The target is a Rap1a immunity protein domain-containing protein from Novosphingobium, and the sequence used here may be just one domain of it. Its site is a mostly helical, hydrophobic surface with polar residues around the rim.

Target sequence: MLFSLLAASALAKLDPQAEADLRCMAVFAVAASQNEEPDAGSIGAIMYYLGRLEGRTVDFNFQTYLLQLLNSSKYTVEVAQADAERCGKEMSDKASQLEVVGRMMQGGSESGGH

Starting design, a 73-residue minibinder: SSSSSSIESLKDFFKSAFKEAKEELEKKNNEEAKKMLKELEKREESVEESDDVTEIRITFIIFLVYTYLALKA

All structures and binding effects here are inferred by computation, and none has been observed experimentally. The binder starts with its third helix lying across target residues including Met25, Ala29, Ile46, Phe62, Leu66 and Leu70, while its first helix reaches target Phe3, Leu5 and Gln63. Each variant makes one or more swaps in the binder and is compared with the running best, initially the starting design.

We begin with K72R. Binder Lys72, on the third helix, rests against target Leu70 and hydrogen-bonds to the backbone of target Leu70, Ser72 and Tyr75. The modelled interface deteriorates. Arginine finds no lasting contact despite carrying the same charge, which suggests that lysine's compact ammonium group fits among these backbone carbonyls better than a broad, flat guanidinium.

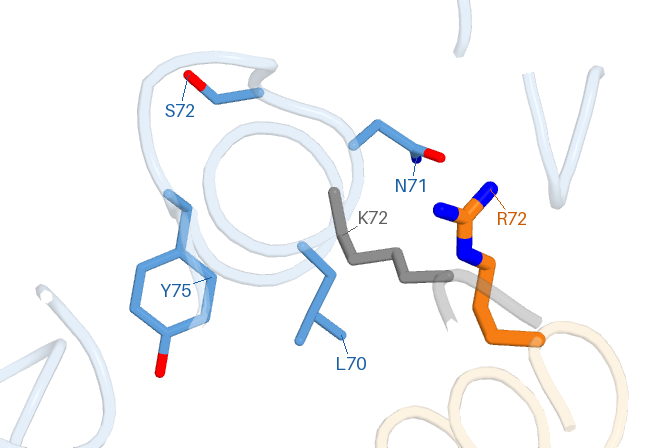
K72R beside target Leu70, Ser72 and Tyr75, with the old side chain gray, the new one orange and target residues blue. Each close-up shows one of several predicted models, with close polar atoms joined by dashes; the description keeps to bonds found in a majority of the models.

In E20W/D52N/I61W, the first swap replaces a first-helix glutamate that touches target Phe3 and hydrogen-bonds to target Ser4. Binder Asp52, in a loop, has no regular partner, while binder Ile61 sits against target Met25, Ile46, Phe62 and Leu66. The combination is computed to be very unfavorable, and no reliable binding arrangement emerges. Either tryptophan might be too bulky, but this variant cannot separate the swaps.

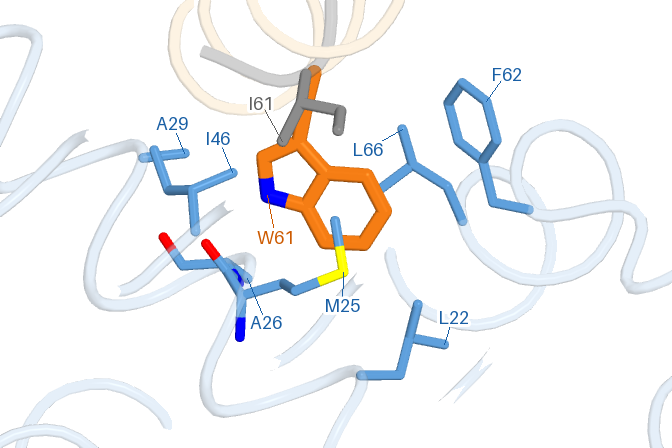
I61W among target Met25, Ile46, Phe62 and Leu66.

I61M changes that same central isoleucine alone, and the modelled interface deteriorates. Methionine keeps target Met25, Phe62 and Leu66 but lets go of Ile46. A flexible, unbranched chain probably fills this hollow less snugly, so hydrophobicity alone seems insufficient.

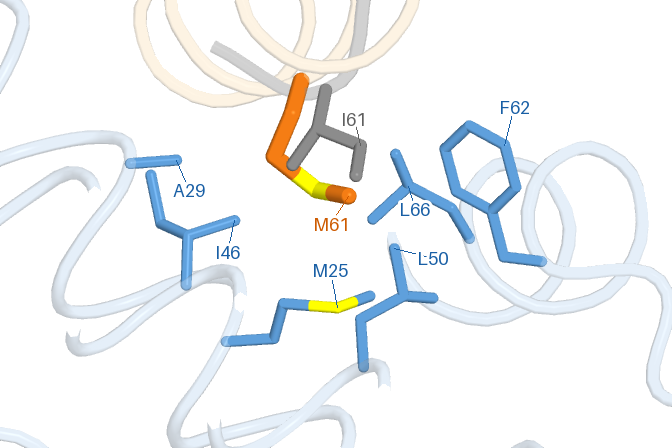
I61M with target Met25, Ile46, Phe62 and Leu66.

L69G removes a third-helix side chain that leans on target Tyr75. The computed effect is about neutral, and the swap is not kept. Glycine loses the contact and other packing shifts a little, suggesting that this peripheral leucine contributes little.

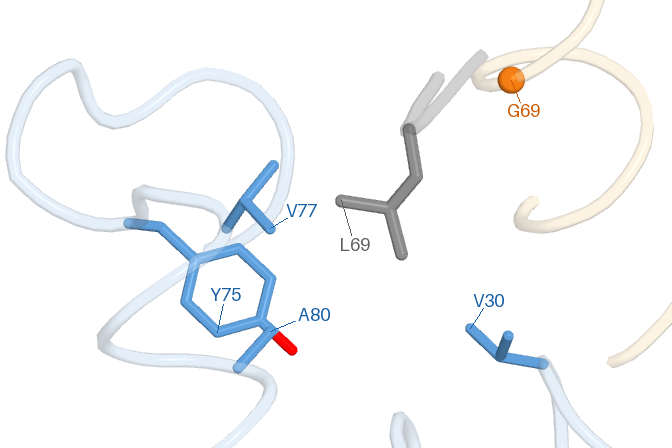
L69G near target Val30, Tyr75 and Val77.

V65E alters a third-helix valine nestled among target Ala26, Ala29, Leu66 and Leu70. Here the modelled interface deteriorates sharply, leaving no dependable placement for the binder. The likely cause is burial of a carboxylate, which must shed its water and finds no compensating charge among these nonpolar neighbors.

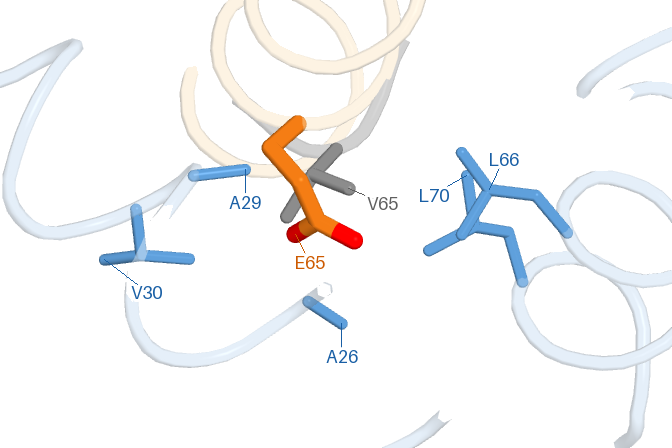
V65E among target Ala26, Ala29, Leu66 and Leu70.

L10Q/R57T/F60Y changes three residues around target Phe62. Binder Leu10 and Phe60 both contact that ring and target Gln63; binder Arg57 lies along the ring and target Leu50, forming a salt bridge with target Glu54. The set is computed to be unfavorable. Binder Gln10 only grazes target Gln63, Thr57 keeps just the ring contact, and Tyr60 disengages. Reduced packing and the missing salt bridge could both contribute.

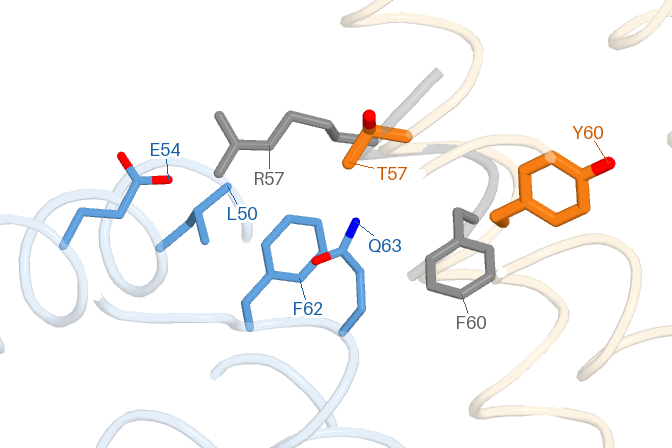
R57T and F60Y beside target Leu50, Glu54, Phe62 and Gln63.

R57K/I58V/Y68F pairs another swap of that arginine with changes to binder Ile58, which touches target Ile43, Ile46 and Met47, and binder Tyr68, which touches target Phe3 and Leu70. The modelled interface is essentially unchanged in quality, and the running best stays. Lysine preserves the arginine's contacts, valine reaches only target Ile46, and phenylalanine adds target Asn71. These conservative swaps may each be tolerated, or gains and losses may cancel.

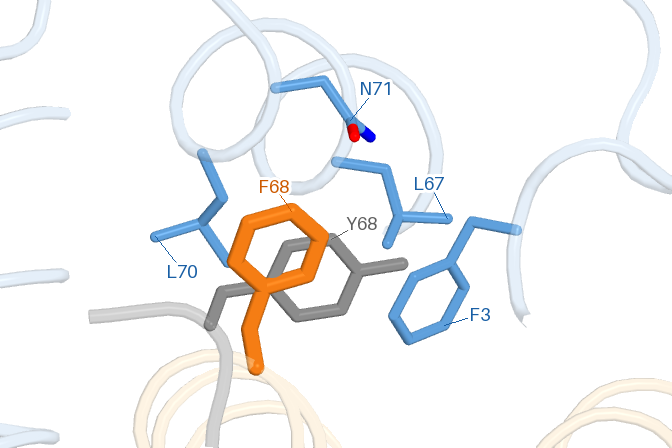
Y68F beside target Phe3, Leu70 and Asn71.

I62Q replaces a third-helix isoleucine in contact with target Ala29, Ala32, Ser33, Pro38 and Ile46. This swap is computed to be unfavorable. Glutamine hydrogen-bonds to the backbone of target Ala32 and stays beside Ser33, but gives up Ala29, Pro38 and Ile46. New hydrogen bonding apparently does not repay the lost nonpolar packing.

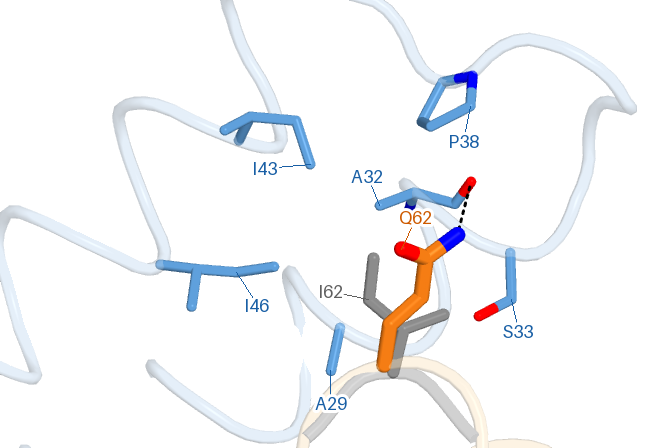
I62Q among target Ala29, Ala32, Ser33, Pro38 and Ile46.

I62K/Y66L/K72Y changes the same isoleucine, along with binder Tyr66, which rests on target Ser33, and the backbone-binding Lys72. The modelled interface deteriorates severely, and no trustworthy complex is predicted. A charge in a nonpolar patch and removal of the lysine's ammonium group are both plausible causes, though neither is isolated.

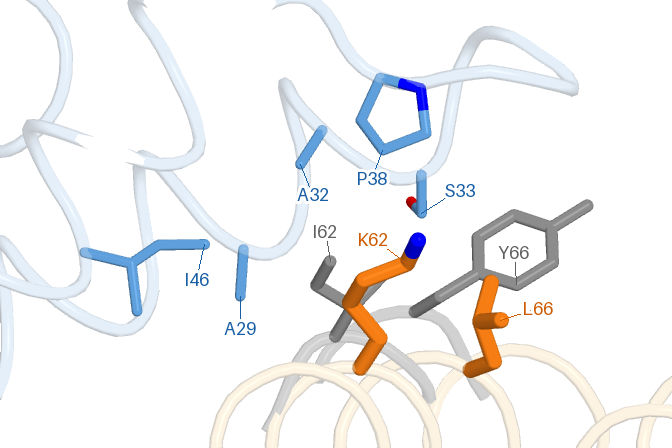
I62K and Y66L near target Ala29, Ala32, Ser33, Pro38 and Ile46.

R57Y exchanges the arginine spanning target Leu50, Phe62 and Glu54 for an aromatic residue. The change is computed to be unfavorable. Tyrosine retains only target Phe62, suggesting that a ring cannot replace a long aliphatic stem ending in a positive charge.

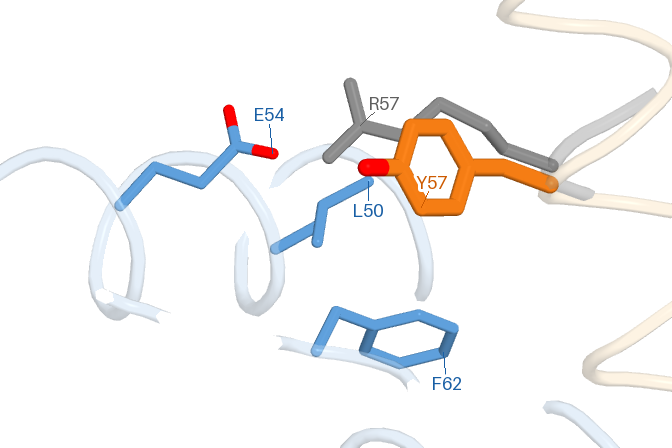
R57Y with target Leu50, Glu54 and Phe62.

E20W now appears alone, replacing the glutamate beside target Phe3 and Ser4. The modelled interface deteriorates drastically, with no credible docking arrangement. The large ring may be hard to accommodate against the target's N-terminal segment. This swap could account for the earlier E20W/D52N/I61W result, so the effect of tryptophan at binder position 61 remains unknown.

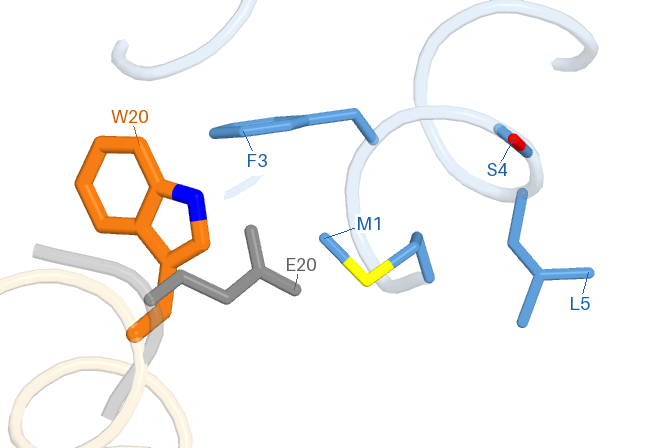
E20W beside target Phe3, Ser4 and Leu5.

L64I rearranges the branching of a third-helix residue that touches target Leu66, Leu67 and Leu70. The modelled interface improves greatly, and this variant becomes the running best. Isoleucine itself keeps only target Leu70, but binder Phe60 gains target Leu67, binder Glu20 gains target Leu2, and binder Lys72 packs against target Tyr75. The new shape may let its neighbors settle better, since its own contacts do not explain the gain.

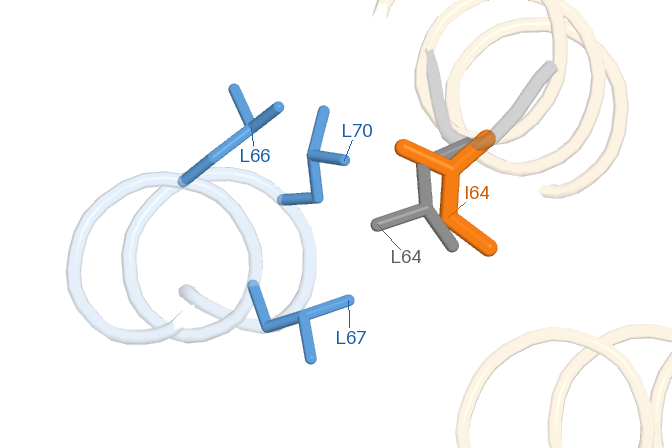
L64I beside target Leu66, Leu67 and Leu70.

On this background, F13I replaces a first-helix ring now touching target Leu6, Gln63 and Leu67. The swap is computed to be unfavorable. Isoleucine merely brushes target Leu6 and Gln63, while binder Phe14 loses target Phe62 and binder Phe60 loses target Leu67. The ring's reach probably helps hold this cluster together.

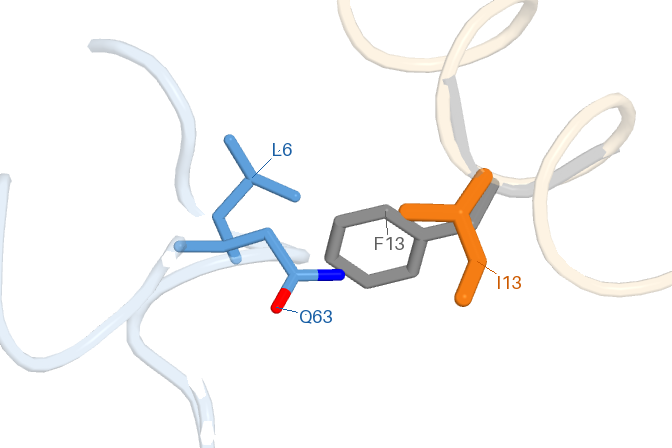
F13I near target Leu6 and Gln63, with the old binder laid onto the new pose.

R57F acts on the arginine that, in the running best, pairs with target Glu54 and touches target Phe62. The result is computed to be strongly unfavorable, and the binder's position becomes uncertain. Like tyrosine, phenylalanine cannot form the salt bridge. Lacking even a hydroxyl, it may suit the nearby acid still less, although the two were tried on different backgrounds.

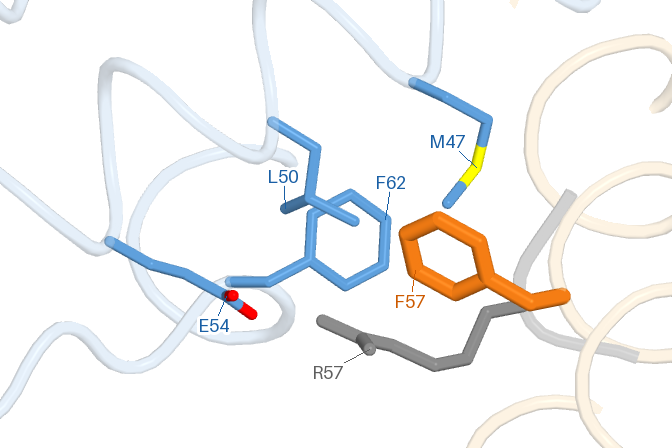
R57F near target Leu50, Glu54 and Phe62.

E20D/R57P/Y66V changes that arginine together with binder Glu20, now against target Leu2 and Phe3, and binder Tyr66, against target Ser33. The modelled interface deteriorates markedly, and the binder shifts. Aspartate loses regular contact, proline just skims target Phe62, and valine only lightly meets target Ala29, Val30 and Ser33. Proline may also disturb the third helix, but the individual effects cannot be separated.

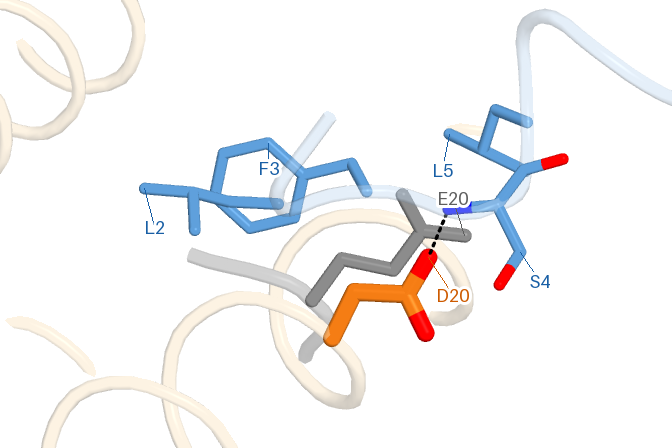
E20D beside target Leu2, Phe3, Ser4 and Leu5.

T54M lengthens a residue near the start of the third helix that makes only glancing contact with target Met47. It is computed to be highly unfavorable, yielding no convincing complex. So faint a contact does not explain the result. Methionine might crowd the target or unsettle the start of the helix.

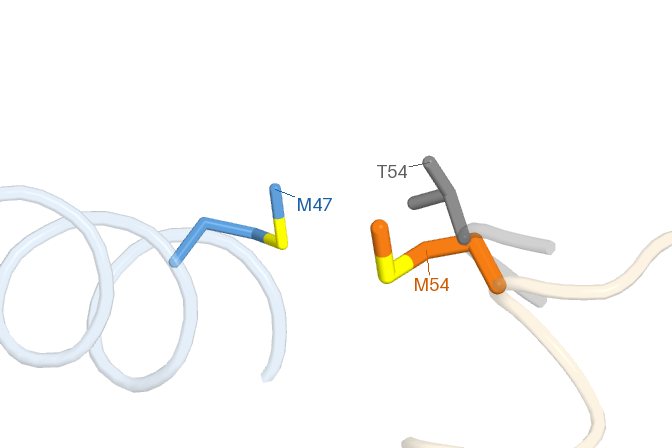
T54M near target Met47, with the variant laid onto the earlier design's pose.

S6K/E8A/R57K changes binder Ser6 and Glu8, first-helix residues without regular target partners, and the arginine on target Glu54 and Phe62. The modelled interface improves, making this the running best. Binder Lys6 forms a salt bridge with target Asp59, while Ala8 stays out of contact. Binder Lys57 keeps both of the arginine's partners and also packs against target Leu50. The added charge pair is a plausible contributor, especially as R57K appeared earlier in a neutral combination, but no swap is isolated.

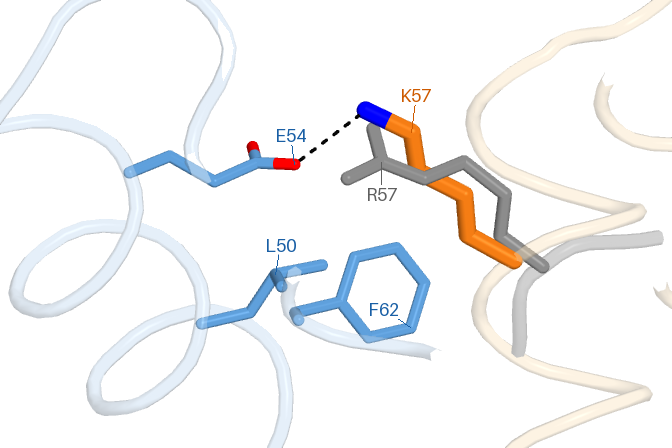
R57K with target Leu50, Glu54 and Phe62.

F13L/Y66F/K72R replaces binder Phe13, now against target Leu5, Gln63, Thr64 and Leu67, binder Tyr66 on target Ser33, and binder Lys72 on the backbone of target Leu70, Ser72 and Tyr75. The modelled interface deteriorates. Leucine only grazes target Leu6 and Gln63, phenylalanine keeps target Ser33, and arginine again disengages. The losses at binder positions 13 and 72 echo the earlier single swaps, making them the likelier causes.

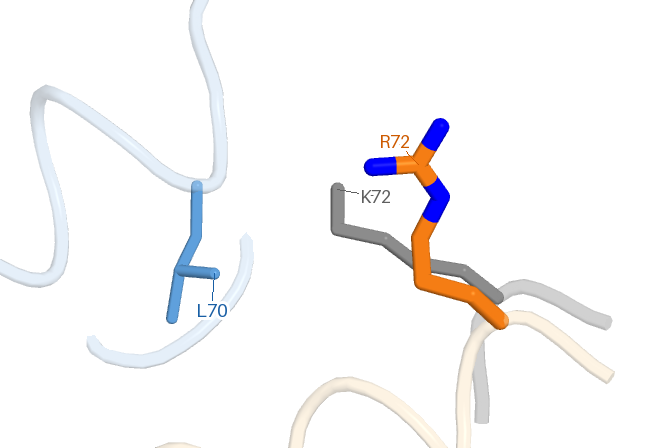
K72R near target Leu70, with the old binder laid onto the new pose.

The best design overall carries S6K/E8A/R57K/L64I. Its interface is predicted with confidence and is computed to be far more favorable than that of the starting design.

Final design: SSSSSKIASLKDFFKSAFKEAKEELEKKNNEEAKKMLKELEKREESVEESDDVTEIKITFIIFIVYTYLALKA

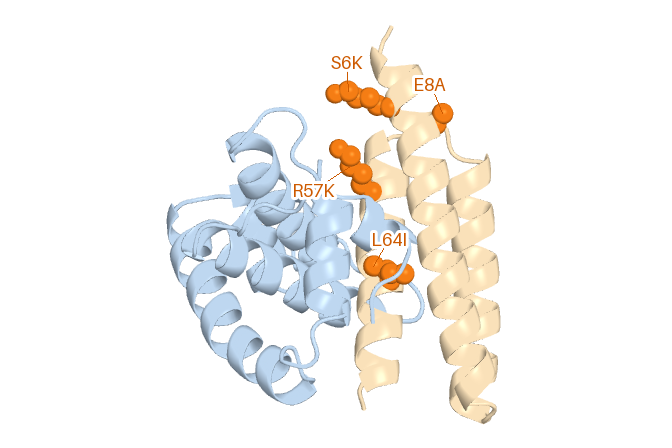
The whole final complex, with the target pale blue, the binder pale orange and side chains that differ from the start as orange spheres.

For this target, the predictions favor a third helix with a closely fitted nonpolar face: binder Ile61 against target Met25, Ile46 and Phe62, binder Ile62 beside target Ala32 and Pro38, and binder Val65 among target Ala26, Ala29, Leu66 and Leu70. Binder Ile58 and Phe60 extend that face, though neither was changed alone. Isoleucine is preferred to leucine at binder position 64, apparently through its effect on neighbors, and the first helix does best with phenylalanine at 13.

Around this core, the predictions favor positive side chains on the binder: lysine or arginine at 57 for target Glu54, lysine at 72 for the backbone around target Ser72, and possibly lysine at 6 for target Asp59. Binder position 69 appears forgiving. The changes to avoid in the binder, according to the predictions, are polar or charged groups at 62 and 65, rings at 57, smaller aliphatic residues at 13, arginine at 72, tryptophan at 20, and methionine at 54 or 61.